The target was a putative phage excisionase from Sphingomonadaceae: MTAETGVVHARYVRIKKFAELTGYTEKAIYHKIENGTWLQGRHYRRAPDGHICIDMEGFYRWVEGAAGPV

The starting binder was a nanobody, numbered sequentially like the target: QVQLQESGGGLVQAGESLRLSCAASGGTFSDYSMGWFRQAPGKEREFVASIGPYGRDTYAMDFVKGRFTISRDNSKNTLYLQMNSLKPEDTAVYYCAAMDELDISARPDEYDYWGQGTQVTVSS

The two are predicted to dock like this:
């Protein structure tokens, strides 16, 4: 896929933006991280400023039925 | 509008321990992510550690890792910083801070509420 139209596709998004994009509540997203449903390095990473960044590619794989951690 | 007040600072010898407390009032404490920052004379305020609203998500700078532990007791509306193996370099005013977010941050400009600070002095 090209970016000739100037559209930038973010791979990593903060929890608040992820909630806006997907319809999950911020609390539900945070709980998936805390309870191990989403794993660091697979579904999210912590940025050097401390913020959680959701890996959108990891999320797509999770949604598509990958037999990942519950 | 949460209000924050630090306590537990003082003068200690190198290698000793202190526990700082930050009492919160005027809001629902469990809605806030919390942080500890410090500022030494002539230096910029620097991030020490942060903790999420539920007390399980924590982040701390490498220079304190293994020596300082951030924790909170939501039943007492209190944030803590346990400081072990103190060094003269840890001498600073320590500030607690809060933001109305589930995520945590090392950035002081994202915190909306601040305490007045408590002095920690570590003599060699």
């Amino acid at each position: 896929m090209t970016a000739e139209t100037g559209v930038v596709h973010a791979r990593y998004v903060r929890i608040k933006k992820f909630a806006e994009l997907t319809g999950y509540t911020e609390k539900a997203i945070y709980h998936k991280i805390e309870n191990g449903t989403w794993l660091q390095g697979r579904h999210y990473r912590r940025a050097p400023d401390g913020h959680i960044c959701i890996d959108m590619e990891g999320f797509y794989r999770w949604v598509e039925g990958a037999a990942g951690p519950v | 509008q949460v209000q924050l007040q630090e306590s537990g600072g003082g003068l200690v010898q190198a290698g000793e321990s202190l526990r700082l407390s930050c009492a919160a009032s005027g809001g629902t404490f469990s809605d806030y992510s919390m942080g500890w920052f410090r500022q030494a004379p002539g230096k910029e305020r620097e991030f020490v550690a942060s903790i999420g609203p539920y007390g399980r998500d924590t982040y701390a700078m490498d220079f304190v890792k293994g020596r300082f532990t951030i924790s909170r007791d939501n039943s007492k509306n209190t944030l803590y910083l346990q400081m072990n193996s103190l060094k003269p370099e840890d001498t600073a005013v320590y500030y607690c801070a809060a933001m109305d977010e589930l995520d945590i941050s090392a950035r002081p400009d994202e915190y909306d509420y601040w305490g007045q600070g408590t002095q920690v002095t570590v003599s060699s």

All structures and changes in binding described here were computed predictions rather than measurements.

The p.Tyr59Ile design was predicted to bind about as well as the starting nanobody, which remained the parent sequence. In CDR2, Tyr59 had rested against target Arg46 and Gly50 and hydrogen-bonded to the Pro48 backbone. Isoleucine kept only the Arg46 contact, suggesting that the others contributed little.

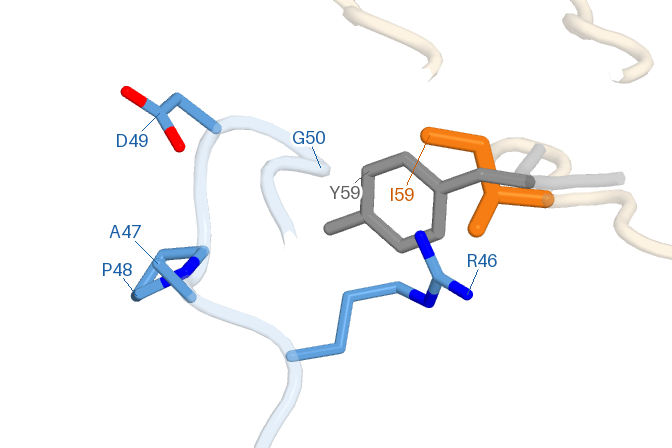
The p.Tyr59Ile substitution, with the old side chain in gray, the new one in orange and target residues Arg46 to Gly50 in blue. These views use one predicted model apiece and draw its polar contacts as dashes; the discussion ignores those that don't recur across predictions.

The computed verdict on p.Arg56Trp was improved binding. This CDR2 position traded a salt bridge with target Glu34 for packing against the target's helical residues Tyr30, Ile33 and Glu34. Covering that partly nonpolar surface with an indole ring was probably worth more than the charge pair. The design became the parent sequence.

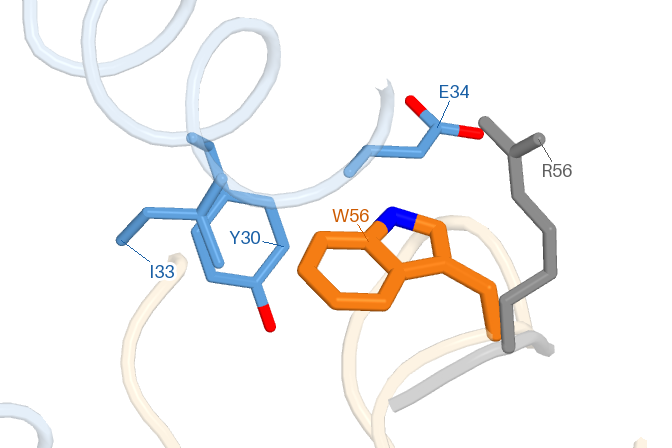
The p.Arg56Trp substitution beside target Tyr30, Ile33 and Glu34.

The modelled outcome of p.Tyr54Trp for target engagement was an improvement, and the substitution was carried forward. In the parent sequence, CDR2 Tyr54 had only grazed target Lys27, whereas tryptophan lay against both Lys27 and Tyr30. The larger ring apparently covered the helix better. Elsewhere, binder Glu101 no longer approached the like-charged target Glu26.

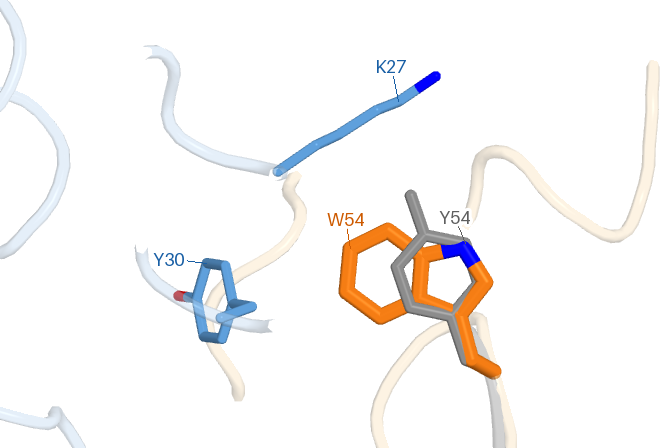
The p.Tyr54Trp substitution beside target Lys27 and Tyr30.

Once p.Leu102Phe was made, the predicted interaction stayed near that of the parent sequence, which was retained. In CDR3, Leu102 had contacted target Glu26 and Tyr30. Phenylalanine reached Lys27 as well, but the added surface brought no evident benefit.

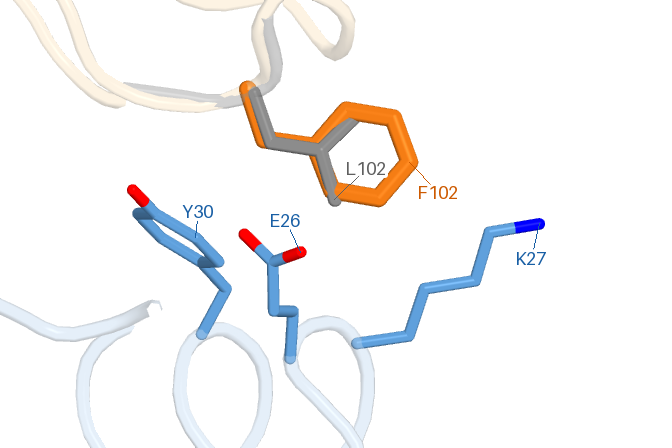
The p.Leu102Phe substitution beside target Glu26, Lys27 and Tyr30.

The design combining p.Tyr59Leu, p.Leu102Phe, p.Ile104Leu and p.Ala106Thr was predicted to bind better and became the parent sequence. In CDR3, Leu104 added packing against target Arg46 and a hydrogen bond between its backbone and that of target His51. Binder Thr106 added a hydrogen bond to the target Asp49 backbone. Binder Phe102 lay against target Lys27 and Tyr30, while binder Leu59 merely brushed target Gly50. Binder Pro53 and Trp54 gained helix contacts, although Glu101 and Asp103 lost salt bridges to target Lys16 and Arg14, respectively. A closer CDR3 fit may have helped, but no single substitution could be credited.

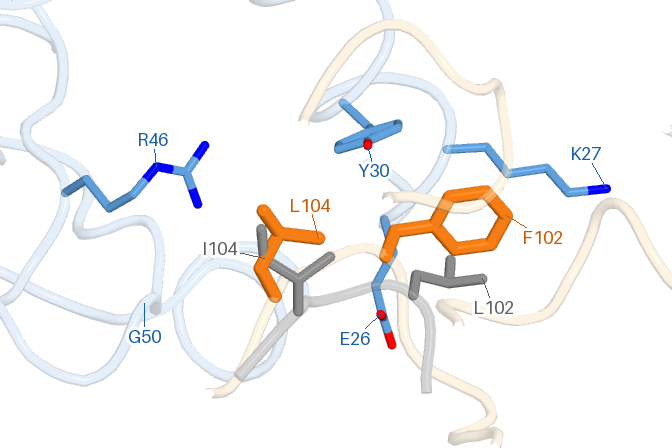
The p.Ile104Leu and p.Leu102Phe substitutions with target Glu26, Lys27, Tyr30, Arg46 and Gly50.

For p.Trp54His, p.Leu59Pro, p.Leu104Val and p.Arg107Tyr together, the verdict was greatly reduced predicted binding. Binder His54 hydrogen-bonded to target Glu34 but no longer covered Lys27 or His31. Binder Val104 lost the packing against target Arg46 and the backbone pairing with His51. These smaller side chains may have loosened the fit, despite binder Pro59 and Tyr107 meeting target Arg46 and Asp49, respectively.

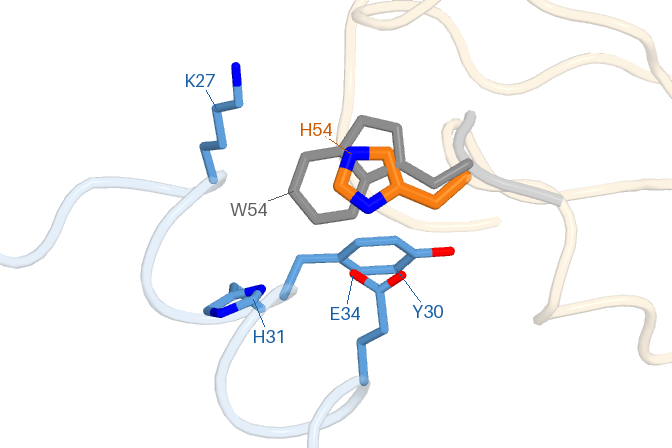
The p.Trp54His substitution beside target Lys27, Tyr30, His31 and Glu34.

The outcome of p.Asp103Asn was a large loss in modelled engagement. Like aspartate, asparagine at this CDR3 position hydrogen-bonded to target His51 and the Ile52 backbone, although binder Leu104 lost a backbone hydrogen bond to His51. Removing a negative charge near target Arg14 may have mattered, but the contacts did not explain the size of the loss.

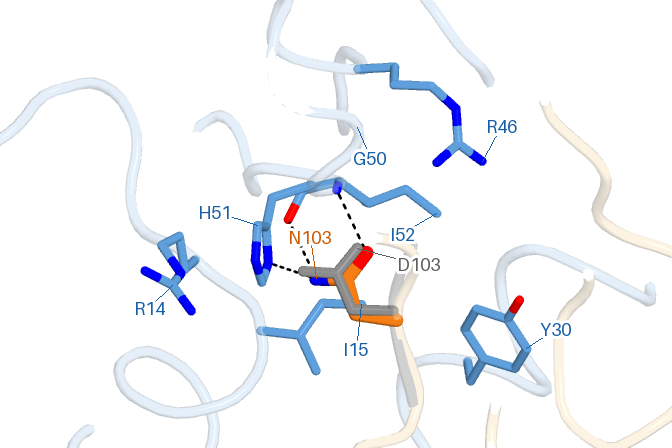
The p.Asp103Asn substitution among target residues including Arg14, His51 and Ile52.

Once p.Trp54Phe, p.Phe102Val, p.Asp103Glu and p.Glu110Asp were made, the predicted interaction was severely undermined. In the parent sequence, Trp54 and Phe102 had covered target Lys27 and Tyr30, while binder Asp103 and Glu110 had hydrogen-bonded to target His51. The variant could not be placed reliably on the target, so its contacts were unknown.

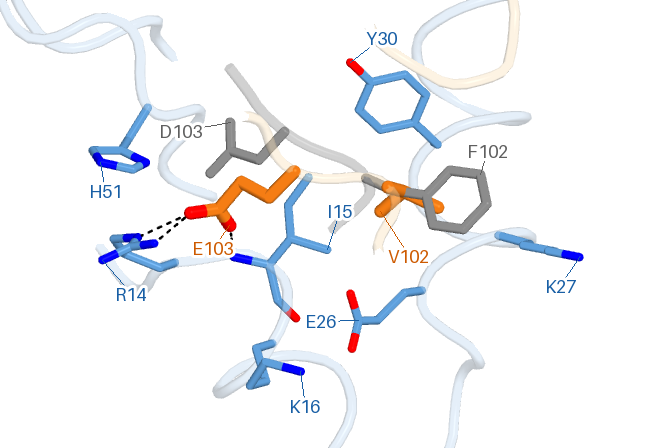
The p.Asp103Glu and p.Phe102Val substitutions among target residues including Arg14, Lys27, Tyr30 and His51.

The design carrying p.Asp31Phe, p.Trp54Leu, p.Ser105Asp and p.Glu110Arg was expected to bind far worse, and it yielded no dependable bound structure. It removed the CDR1 aspartate that had paired with target Lys27, the indole at binder position 54 and the glutamate bonded to target His51. It also introduced an acid at a position that had lain near target Asp49. Any of these could have contributed.

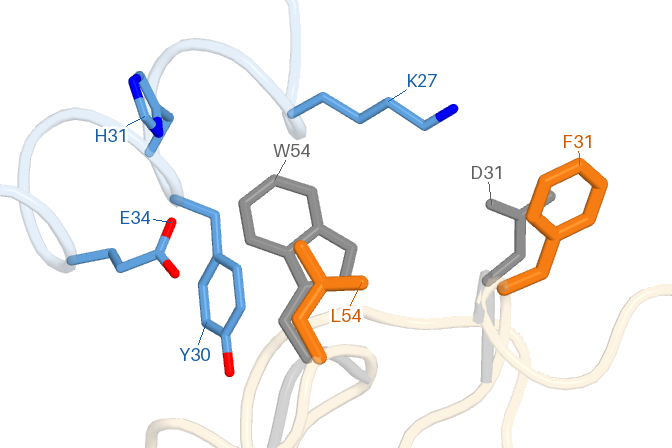
The p.Trp54Leu and p.Asp31Phe substitutions, overlaid on the parent pose, with target Lys27, Tyr30, His31 and Glu34.

The computed verdict on p.Leu59Val, p.Glu101Met, p.Phe102Val and p.Asp103His was sharply reduced binding. Binder Leu59 had scarcely met the target, but Glu101 had formed a salt bridge with target Arg14, Phe102 had covered the helix, and Asp103 had bonded to target His51 and Ile52. Losing the acids and the ring may have unseated CDR3, although the variant's placement was too uncertain to tell.

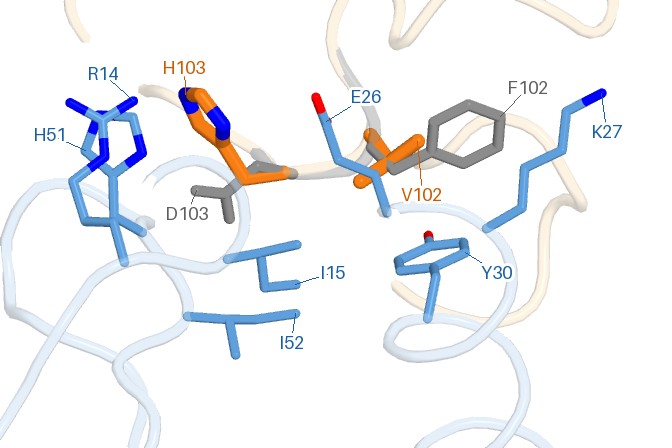
The p.Asp103His and p.Phe102Val substitutions, overlaid on the parent pose, with target residues including Arg14, Tyr30 and His51.

The outcome of p.Asp31Asn, p.Leu59Trp, p.Phe102Ile and p.Arg107Lys was a large loss in predicted engagement. The binder's neutral Asn31 lost the salt bridge to target Lys27, and its Ile102 met target Glu26 instead of Lys27. Binder Pro53 and Trp54 also shed helix contacts. Packing by binder Trp59 against target Arg46, and by binder Lys107 against target Asp49, apparently did not compensate.

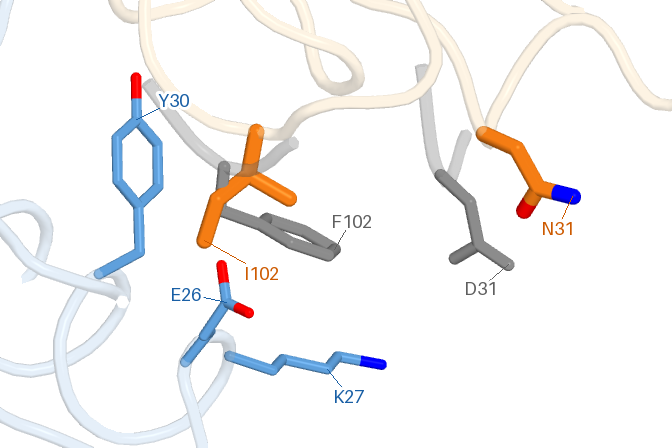
The p.Phe102Ile and p.Asp31Asn substitutions with target Glu26, Lys27 and Tyr30.

Once p.Phe102Trp was made, the modelled interaction was weakened. Tryptophan kept phenylalanine's contacts with target Lys27 and Tyr30 and added Glu26. The indole may have been too bulky here, but the contacts alone did not account for the loss.

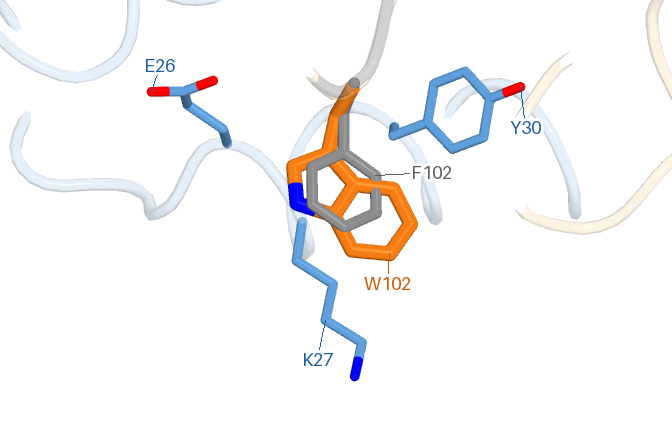
The p.Phe102Trp substitution beside target Glu26, Lys27 and Tyr30.

The p.Asp103Leu design was predicted to bind worse. Leucine lay against target Ile15 and Tyr30, but its nonpolar side chain could not reproduce aspartate's hydrogen bonds to target His51 and Ile52. Binder Pro53 and Trp54 also lost helix contacts, while binder Asp57 gained contacts with target Tyr30. The site appeared to prefer a short acid.

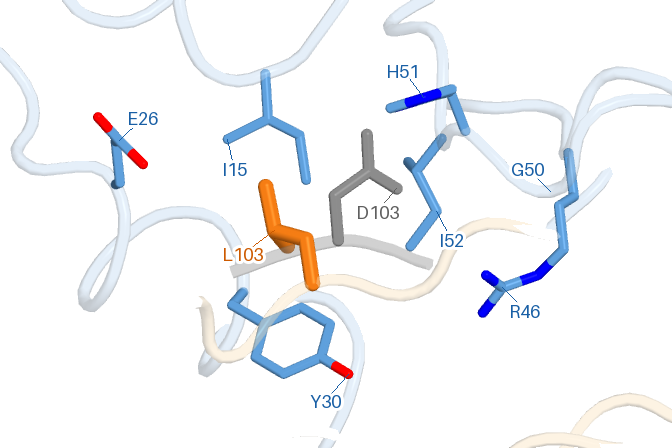
The p.Asp103Leu substitution among target residues including Ile15, Tyr30, His51 and Ile52.

The verdict on p.Phe102Ile alone was reduced predicted binding. Isoleucine met target Glu26 and Tyr30 but left Lys27. Binder Pro53 lost its contact with target Tyr30, and binder Trp54 those with target His31 and Glu34. Because leucine and phenylalanine had earlier performed alike, branching close to the backbone was a likelier cause than loss of the ring.

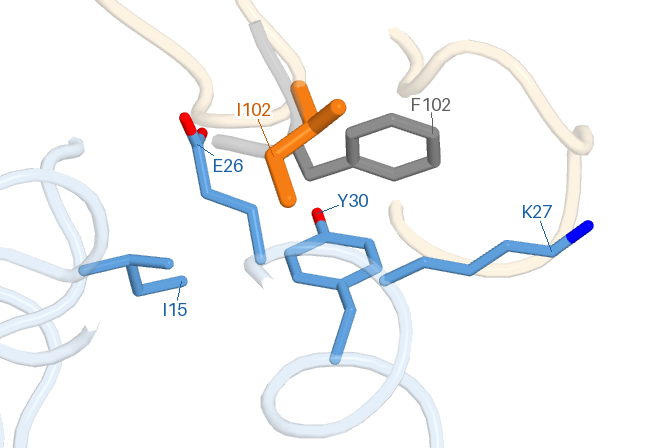
The p.Phe102Ile substitution beside target Ile15, Glu26, Lys27 and Tyr30.

The outcome of p.Asp57Tyr was a steep fall in computed engagement. This CDR2 position gave up a salt bridge with target Arg46 to lie against target Ile33 and Tyr44, hydrogen-bonding to the latter. The neighbouring binder Trp56 lost its packing against target Tyr30 and Ile33, suggesting that tyrosine both removed a useful charge and displaced the indole.

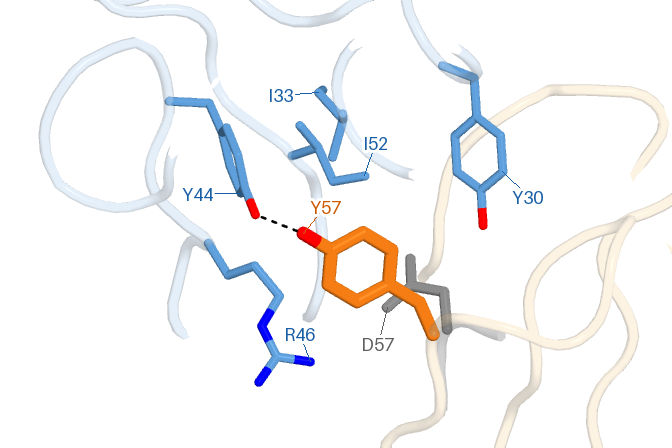
The p.Asp57Tyr substitution among target residues including Ile33, Tyr44 and Arg46.

Once p.Trp54Tyr, p.Trp56Gly, p.Glu101Ser and p.Asp109Glu were made, the predicted interaction was greatly weakened. Binder Tyr54 hydrogen-bonded to target His31 but left Lys27, and binder Gly56 offered only a backbone hydrogen bond to target Glu34. Binder Ser101 lost the contacts with target Arg14 and Lys16, while position 109 made no lasting contact before or after. Removing both indoles probably contributed, since each had helped when introduced singly.

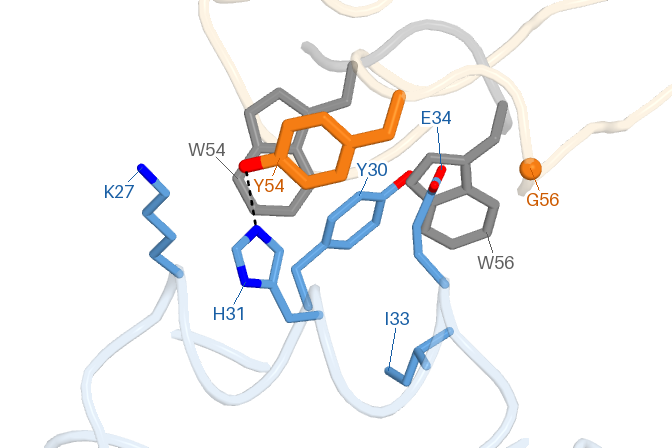
The p.Trp54Tyr and p.Trp56Gly substitutions with target Lys27, Tyr30, His31, Ile33 and Glu34.

The best design carried p.Tyr54Trp, p.Arg56Trp, p.Tyr59Leu, p.Leu102Phe, p.Ile104Leu and p.Ala106Thr. It was predicted to bind far better than the starting nanobody, through an interface modelled with moderate confidence.

Its sequence was: QVQLQESGGGLVQAGESLRLSCAASGGTFSDYSMGWFRQAPGKEREFVASIGPWGWDTLAMDFVKGRFTISRDNSKNTLYLQMNSLKPEDTAVYYCAAMDEFDLSTRPDEYDYWGQGTQVTVSS

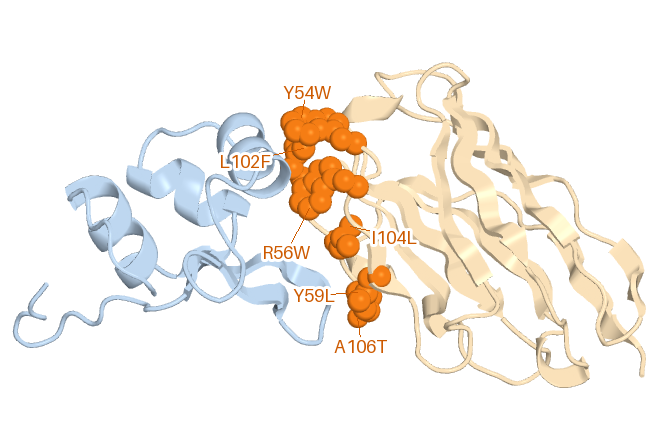
The final complex, with the target in pale blue, the binder in pale orange and the side chains that differed from the start as orange spheres.

Overall, the predictions favored aromatic coverage of the target helix around Tyr30, with tryptophan at binder positions 54 and 56 and phenylalanine, or possibly leucine, at 102. Along target Asp49 to Ile52, they favored hydrogen bonding by binder Asp103, supported by Leu104, Thr106 and Glu110, whose separate contributions were not isolated. Binder Asp57, Asp31 and Glu101 complemented target Arg46, Lys27 and Arg14, respectively, with the clearest evidence for Asp57. The predictions argued against replacing binder Asp103, even with asparagine, exchanging Asp57 for tyrosine, placing isoleucine or tryptophan at 102, or shrinking the side chains at 54 and 56.